Editing a nanobody against a Rhodobacterales cAMP-binding protein

The starting design is a nanobody (VHH) modelled against a cAMP-binding protein from Rhodobacterales, or possibly one domain of it.

Target sequence: MLITFSAGDFVYKAQDKPDGAFLIHTGVVEVLSNTGFLLGTLNKGEIFGEIGELLSERRSVSARAKTNCTLMHIEAITLEKKLDECDAALKGILRSLALRLQSADRNYEELWNELQIYKSIKPND

Starting nanobody: QVQLVESGGGLVQAGGSLRLSCAASGRTDSTFLYGWFRQAPGKEREIVGAIEDRFGFPYYADSVRGRVTISRDYAQNTVYLQMNSLKPEDTAVYYCAAQDYKNDKSPLTEAGYDYWGQGTQVTVSS

Modelled complex:
């Protein structure tokens, strides 16, 4: 199913129940942490929103259209079927990589937060 | 630079099935989407569905949802349109089309596609 979003619209927000994944046909999507920190951007041909389906968890990040977007919505049942057909070892590797990506996102935001605190402590010069 | 050749059209009775093929050749490594369009007599050409080339996720227009399946054969570089439960209103010339990655236009419109086949006729008798 193809769905359009206007610039500034959220495709989903952190802590939402996952409802499948999305493939970008046109436009740019921003990935944001729970607090609104920009983690990165995604472009044509990229898939996002899959991690919650892989880990059976709520959305760990928000996704917001930076530009007008056309996205293909990949239904949760479609992803579940493909995961059920996946080799058990490969599925375990995918879950491990998803957990590592979540950890990397948290670490990136933590370092950014630490930098902001440092900047707020101005030297005497 | 991409050539598309449709085949598999013909006459079929209502309630029947038909599979169309689109053989792709040329510089196909930058193709993002393959689309199927149709044009009935006296009507504008309309999308039937599309398939994204890397992951194989299909899209279907509401008018055909549940009756068609689009699939991809990577080894033969061919896209299929399987049509079931055919109706007389499915009578049309069916076109295969391809979108290059650089084309940023909607996959729902003709302008979203850079290359077109010559079409194959499907006739569904009542």
């Amino acid at each position: 199913m193809l769905i359009t979003f206007s610039a500034g619209d959220f495709v989903y927000k952190a802590q939402d129940k996952p409802d499948g994944a999305f493939l970008i046909h046109t436009g740019v999507v921003e990935v944001l942490s729970n607090t609104g920190f920009l983690l990165g951007t995604l472009n044509k041909g990229e898939i996002f929103g899959e991690i919650g389906e892989l880990l059976s968890e709520r959305r760990s990040v928000s996704a917001r259209a930076k530009t007008n977007c056309t996205l293909m919505h990949i239904e949760a049942i479609t992803l579940e079927k493909k995961l059920d057909e996946c080799d058990a070892a490969l599925k375990g590797i995918l879950r491990s990589l998803a957990l590592r990506l979540q950890s990397a996102d948290r670490n990136y935001e933590e370092l950014w937060n630490e930098l902001q605190i440092y900047k707020s402590i101005k030297p005497n010069d | 630079q991409v050539q598309l050749v449709e085949s598999g059209g013909g006459l079929v009775q209502a309630g029947g099935s038909l599979r169309l093929s689109c053989a792709a050749s040329g510089r196909t490594d930058s193709t993002f989407l393959y689309g199927w369009f149709r044009q009935a007599p006296g009507k504008e050409r309309e999308i039937v569905g599309a398939i994204e080339d890397r992951f194989g996720f299909p899209y279907y227009a509401d008018s055909v949802r549940g009756r068609v399946t689009i699939s991809r054969d990577y080894a033969q570089n061919t896209v299929y349109l399987q049509m079931n439960s055919l109706k007389p209103e499915d009578t049309a010339v069916y076109y295969c089309a391809a979108q290059d990655y650089k084309n940023d236009k909607s996959p729902l419109t003709e302008a979203g596609y850079d290359y077109w086949g010559q079409g194959t006729q499907v006739t569904v008798s009542s």

Residues are numbered sequentially along each chain, not by an antibody scheme. All structures and outcomes here are computed predictions of the interface, and none comes from an experiment.

The nanobody sits across target strands and their neighboring loops. In CDR1, Phe32 lies against target His25, Lys44 and Gly45, and Leu33 also meets His25. In CDR2, Glu52 and Phe55 cover target Leu23, Phe55 and Phe57 share target Ile47, and Phe57 extends to Ile74 and the helical Thr78 and Lys82. The binder's Tyr59 rests on target Met1 and Leu2. In CDR3, Gln99, Tyr101 and Asn103 gather around target Lys44, while Pro107 and Leu108 meet target Leu2.

Each variant edits the nanobody and is compared with the parent sequence, meaning the best design up to that point.

1. Q: What does Leu33→Asn do in CDR1? A: Predicted binding is essentially unchanged, and the parent sequence stays. Leucine rests against target His25, whereas the polar asparagine only grazes it. New contacts may compensate, including a hydrogen bond from binder Arg54 to the backbone of target Gly45.

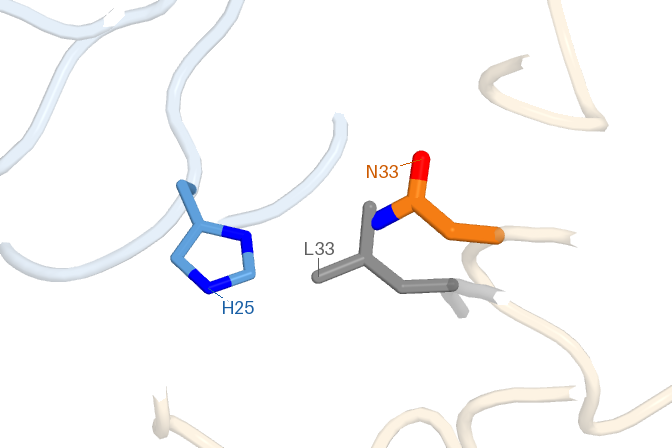
Leu33→Asn beside target His25, with the old side chain gray, the new one orange and target residues blue. Each close-up shows one of several predicted models, with close polar atoms joined by dashes; the text goes by what most predictions agree on, which may be fewer bonds.

2. Q: How does Phe32→Leu/Phe57→His/Asp100→Leu, spanning all three CDRs, compare? A: It ranks far worse and is dropped. The model cannot place it reliably. Phe32 loses the ring that covers target His25, Lys44 and Gly45, and a more polar ring replaces Phe57 near target Ile47 and Ile74. Asp100 only skims target Lys44, so the phenylalanines are likelier causes, though neither is isolated.

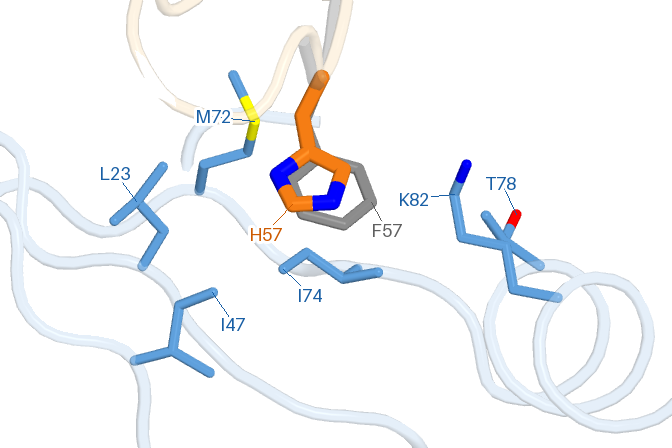
Phe57→His overlaid on the parent's pose, near target Ile47, Ile74, Thr78 and Lys82.

3. Q: What follows from Pro58→Ala/Leu108→Thr, in CDR2 and CDR3? A: Predicted binding is improved, and this becomes the parent sequence. Position 58 has little contact with target Met72 either way, and Thr108 makes less contact with target Leu2 than leucine does. The contacts do not explain the gain, and neither edit can take the credit alone.

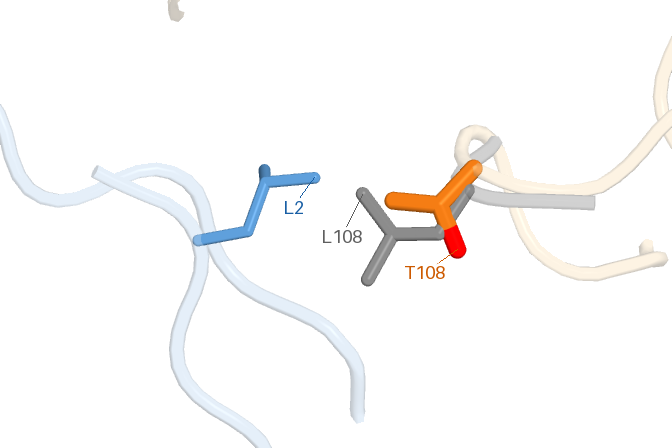
Leu108→Thr beside target Leu2.

4. Q: How does Leu33→Phe/Tyr59→Lys/Lys105→Ser fare, with an edit in each CDR? A: It ranks better, and all three edits are carried forward. Phe33 keeps target His25 and also reaches Met72. Where Tyr59 lies on target Leu2 and Met72, the flexible Lys59 runs along Met1, Met72 and His73 and hydrogen-bonds to the His73 backbone. Position 105 trades a faint contact with target Thr26 for a hydrogen bond from its backbone to His25. Binder Gln99 switches its hydrogen bond from target Lys44 to His25, Tyr101 bonds to the Lys44 backbone, and Phe32 reaches target Leu23. Any of these changes may contribute.

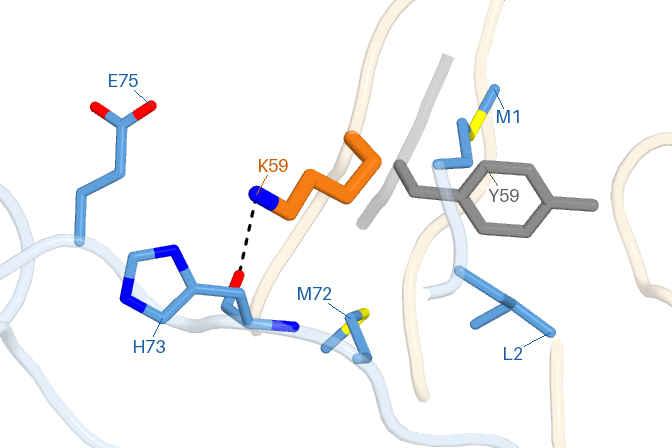
Tyr59→Lys among target Met1, Leu2, Met72 and His73.

5. Q: What happens with Tyr101→Phe/Asn103→Leu/Ser106→Gln in CDR3? A: Predicted affinity is much lower, so the parent sequence stands. No dependable binding mode emerges. In the parent, Tyr101 and Asn103 hydrogen-bond to target Lys44, while Ser106 is peripheral. Removing the tyrosine hydroxyl and asparagine amide may unsettle the loop, even though much of its bonding uses the backbone.

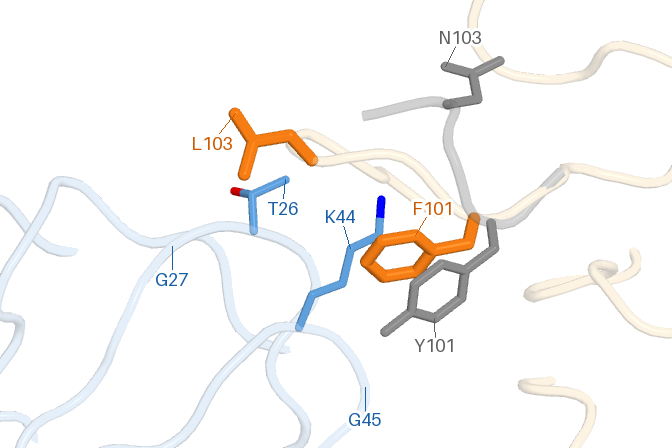
Tyr101→Phe/Asn103→Leu overlaid on the parent's pose, near target Thr26, Lys44 and Gly45.

6. Q: Where does Phe55→Thr/Tyr101→Asp/Thr108→Leu rank? A: It ranks far worse and is set aside. Its placement is uncertain. Threonine offers much less nonpolar surface than Phe55 to target Leu23 and Ile47, and aspartate lacks the ring that Tyr101 lays against target Lys44. Leu108 replaces a threonine now touching target Met1, but leucine is also the starting residue, so the other edits seem more suspect.

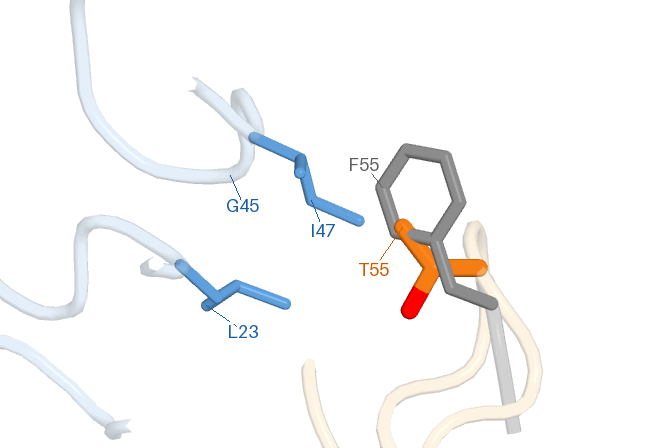
Phe55→Thr near target Leu23, Gly45 and Ile47.

7. Q: What is the effect of Arg54→Ser/Phe57→Val/Pro107→His, in CDR2 and CDR3? A: The set is computed to be highly unfavorable and is not kept. The model finds no convincing fit. Valine is probably too short to span target Ile47, Ile74, Thr78 and Lys82 as Phe57 does. Histidine brings polarity to Pro107's site on target Leu2 and His25, and Arg54 only brushes target Gly45. Their separate effects are unknown.

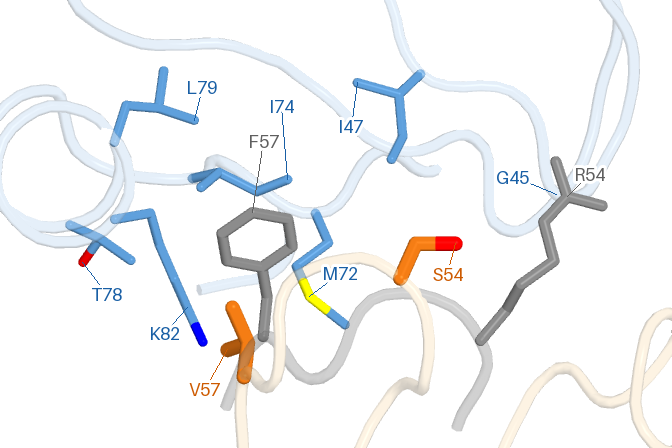
Phe57→Val/Arg54→Ser near target Gly45, Ile47, Ile74, Thr78 and Lys82.

8. Q: What does Pro107→Leu do in CDR3? A: It is expected to enhance affinity and joins the parent sequence. Both residues contact target Leu2 and His25. With the partners unchanged, a plausible reading is that the longer nonpolar side chain fills the space better, or that the loop relaxes without proline.

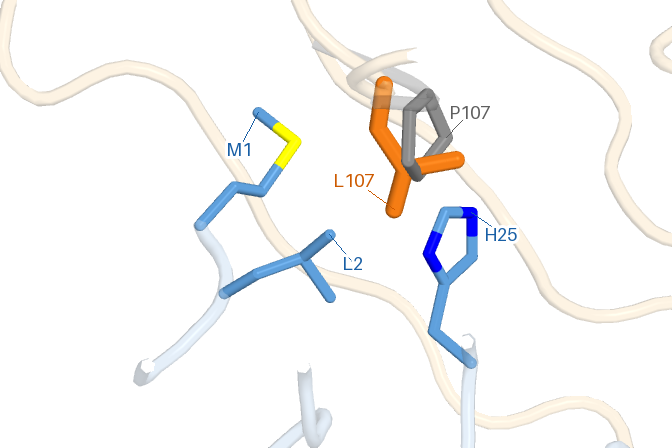
Pro107→Leu beside target Met1, Leu2 and His25.

9. Q: How does Phe57→Met compare, in CDR2? A: Predicted binding is sharply reduced, and Phe57 stays. The variant has no trustworthy placement. In the parent, the ring nestles among target Ile47, Ile74, Thr78, Leu79 and Lys82. Methionine is also hydrophobic, so this single edit suggests that the site needs the broad, rigid shape of phenylalanine.

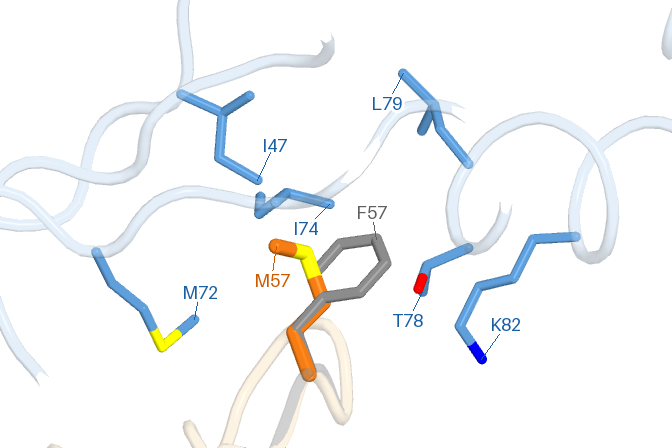
Phe57→Met overlaid on the parent's pose, among target Ile47, Ile74, Thr78, Leu79 and Lys82.

10. Q: What comes of Phe32→Tyr/Phe57→Tyr/Asn103→Leu? A: Predicted affinity is far lower, and the edits are discarded. The model cannot settle on a complex. Both rings survive, but each gains a hydroxyl that may be hard to accommodate, at 32 near target Leu23 and His25 and at 57 near Ile47 and Ile74. Leu103 also replaces a residue whose backbone bonds to target Lys44, so the cause remains open.

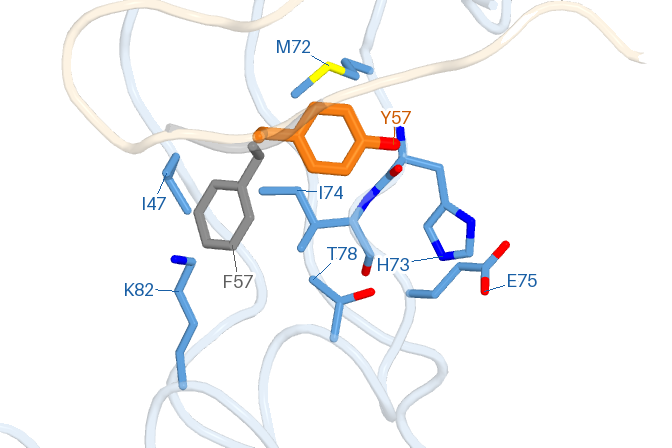
Phe57→Tyr overlaid on the parent's pose, near target Ile47, Ile74, Thr78 and Lys82.

11. Q: How does Gln99→Thr fare in CDR3? A: This edit is computed to be strongly unfavorable, so glutamine is retained. The predicted arrangement becomes unreliable. Gln99 hydrogen-bonds to target His25 in the parent. Threonine can form hydrogen bonds too, but is probably too short to make this one.

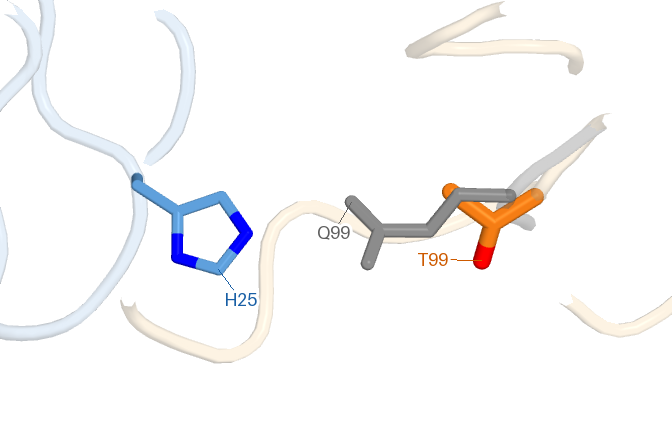
Gln99→Thr overlaid on the parent's pose, beside target His25.

12. Q: What does Phe55→Leu do in CDR2? A: Predicted binding is about the same, and the parent sequence keeps Phe55. Leucine holds on to target Ile47 but gives up Leu23, and binder Phe57 loses its own contact with Ile47. A medium-sized nonpolar side chain apparently suffices here.

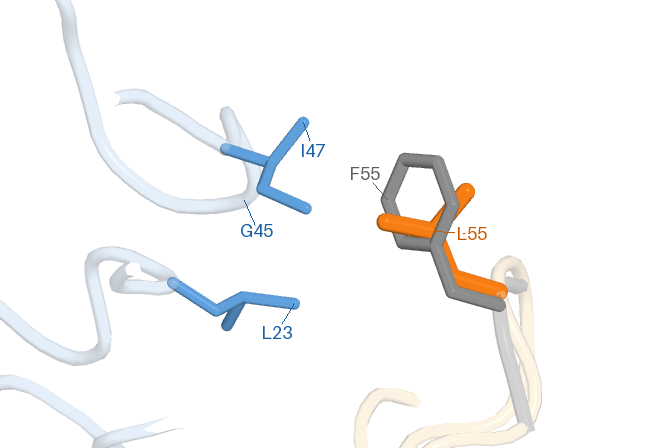
Phe55→Leu near target Leu23, Gly45 and Ile47.

13. Q: Where does Phe32→Asn/Phe33→Leu/Tyr101→Trp, in CDR1 and CDR3, rank? A: It ranks much worse and is not adopted. Asn32 only skims target His25 and Lys44, losing Leu23 and Gly45, and Leu33 leaves Met72 and hardly meets His25. Trp101 covers target Lys44 and Gly45 but lacks tyrosine's bond to the Lys44 backbone. Binder Gln99 also loses its bond to His25. The thinner cover over that histidine plausibly outweighs the few contacts gained elsewhere.

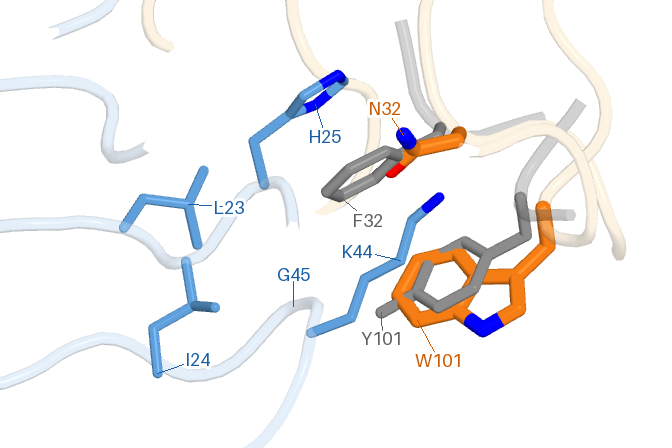
Phe32→Asn/Tyr101→Trp near target Leu23, His25, Lys44 and Gly45.

14. Q: What follows from Phe55→Leu/Tyr101→Arg/Ser105→Ile? A: The set is expected to reduce affinity, and the parent sequence remains. Leu55 again contacts target Ile47 without Leu23, and position 105 is only lightly in touch with target His25 either way. Arg101 preserves the hydrogen bonds to target Lys44 but loses the ring's packing and puts positive charge near a lysine. Since Leu55 alone is neutral, arginine is a plausible cause, although Ile105 cannot be excluded.

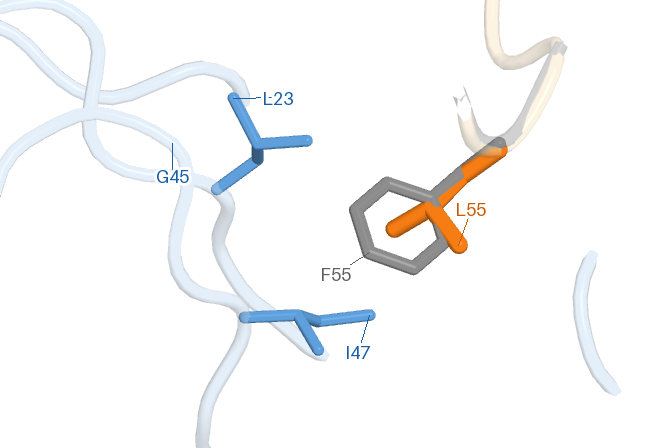
Phe55→Leu near target Leu23, Gly45 and Ile47.

15. Q: What happens with Arg54→Ile in CDR2? A: Predicted binding is greatly reduced, so Arg54 stays. The model no longer docks the nanobody with confidence. Arginine makes only glancing contact with target Gly45, which does not explain so large a loss. A branched, hydrophobic residue may disturb the loop that carries binder Phe55 and Phe57.

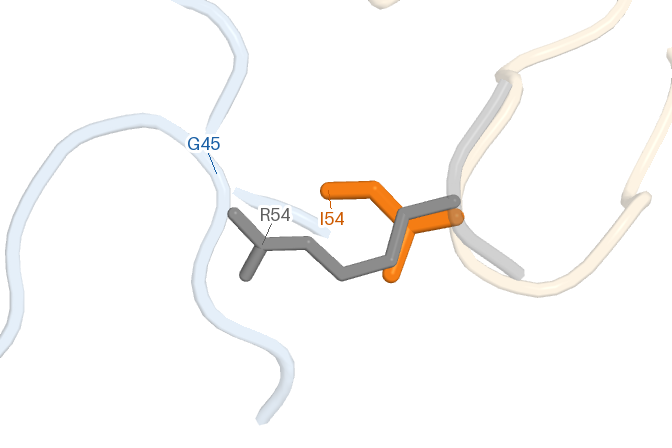
Arg54→Ile overlaid on the parent's pose, beside target Gly45.

16. Q: How does Phe33→Asp/Lys59→Tyr compare, in CDR1 and CDR2? A: It ranks far worse and is dropped. Its binding mode is unresolved. Aspartate puts a charge where Phe33 covers target His25 and Met72, and tyrosine displaces the lysine that bonds to the target His73 backbone. Earlier designs tolerate Tyr59, which points toward Asp33 without isolating it.

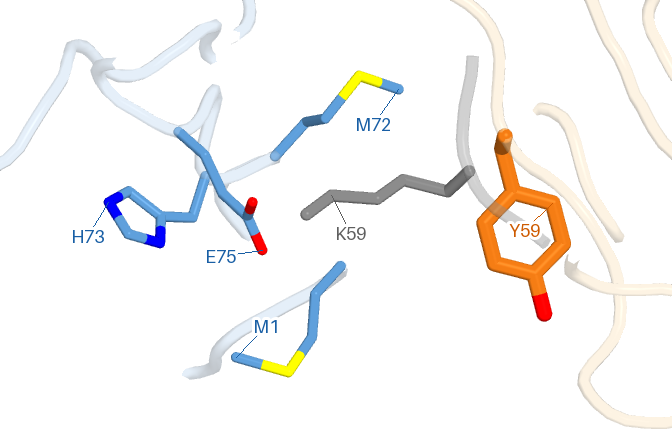
Lys59→Tyr near target Met1, Met72 and His73.

17. Q: What is the effect of Phe32→Tyr/Gln99→Lys/Asp104→Leu, in CDR1 and CDR3? A: Predicted affinity is much lower, and none of the edits is kept. No credible complex is modelled. In the parent, Asp104 rests against target Thr26 and forms a salt bridge with Lys44, which leucine cannot do. Lys99 replaces the amide bonded to target His25, and Tyr32 adds a hydroxyl to a closely surrounded ring. Each could contribute.

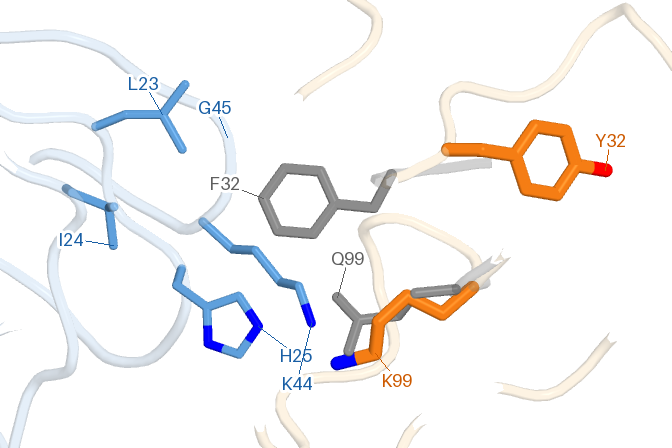
Phe32→Tyr/Gln99→Lys overlaid on the parent's pose, near target Leu23, His25, Lys44 and Gly45.

18. Q: What does Phe32→Leu do in CDR1? A: It is computed to be unfavorable, and Phe32 is retained. Of target Leu23, His25, Lys44 and Gly45, leucine keeps only Lys44, and binder Leu107 loses His25 as well. The smaller side chain seems unable to bridge this surface as the ring does.

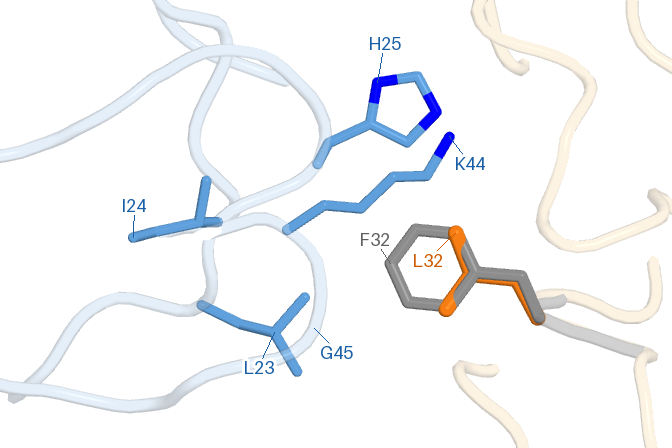
Phe32→Leu near target Leu23, His25, Lys44 and Gly45.

The best design overall is variant 8, carrying Leu33→Phe/Pro58→Ala/Tyr59→Lys/Lys105→Ser/Pro107→Leu/Leu108→Thr. It ranks far better than the start, and its interface is predicted with confidence.

Final nanobody: QVQLVESGGGLVQAGGSLRLSCAASGRTDSTFFYGWFRQAPGKEREIVGAIEDRFGFAKYADSVRGRVTISRDYAQNTVYLQMNSLKPEDTAVYYCAAQDYKNDSSLTTEAGYDYWGQGTQVTVSS

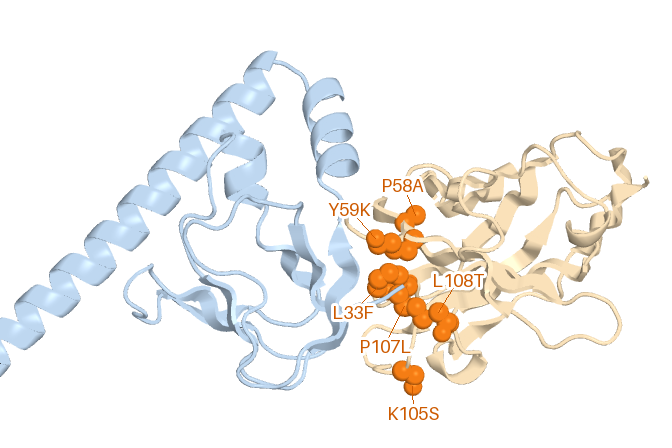
The whole final complex, with the target pale blue, the binder pale orange and side chains that differ from the start as orange spheres.

What does this target want from a binder? The predictions favor phenylalanine at binder position 57, between the target's Ile47 and Ile74 and its helix, and at 32, across target Leu23, His25, Lys44 and Gly45. They favor leucine over proline at 107, against target Leu2 and His25, and accept either phenylalanine or leucine at 55, over target Ile47. Phe33 and Lys59 extend the interface to target Met72 and His73, though their support comes only from combined edits, as does that for Ala58, Ser105 and Thr108.

Among polar contacts, the predictions favor binder Gln99 reaching target His25 and, less directly, Tyr101, Asn103 and Asp104 surrounding target Lys44. The clearest things to avoid are methionine at 57, leucine at 32, threonine at 99 and isoleucine at 54, each of which lowers predicted affinity by itself. Combined edits also caution against polar groups at 32 and 57, negative charge at 33, and replacing the CDR3 residues that hold target Lys44.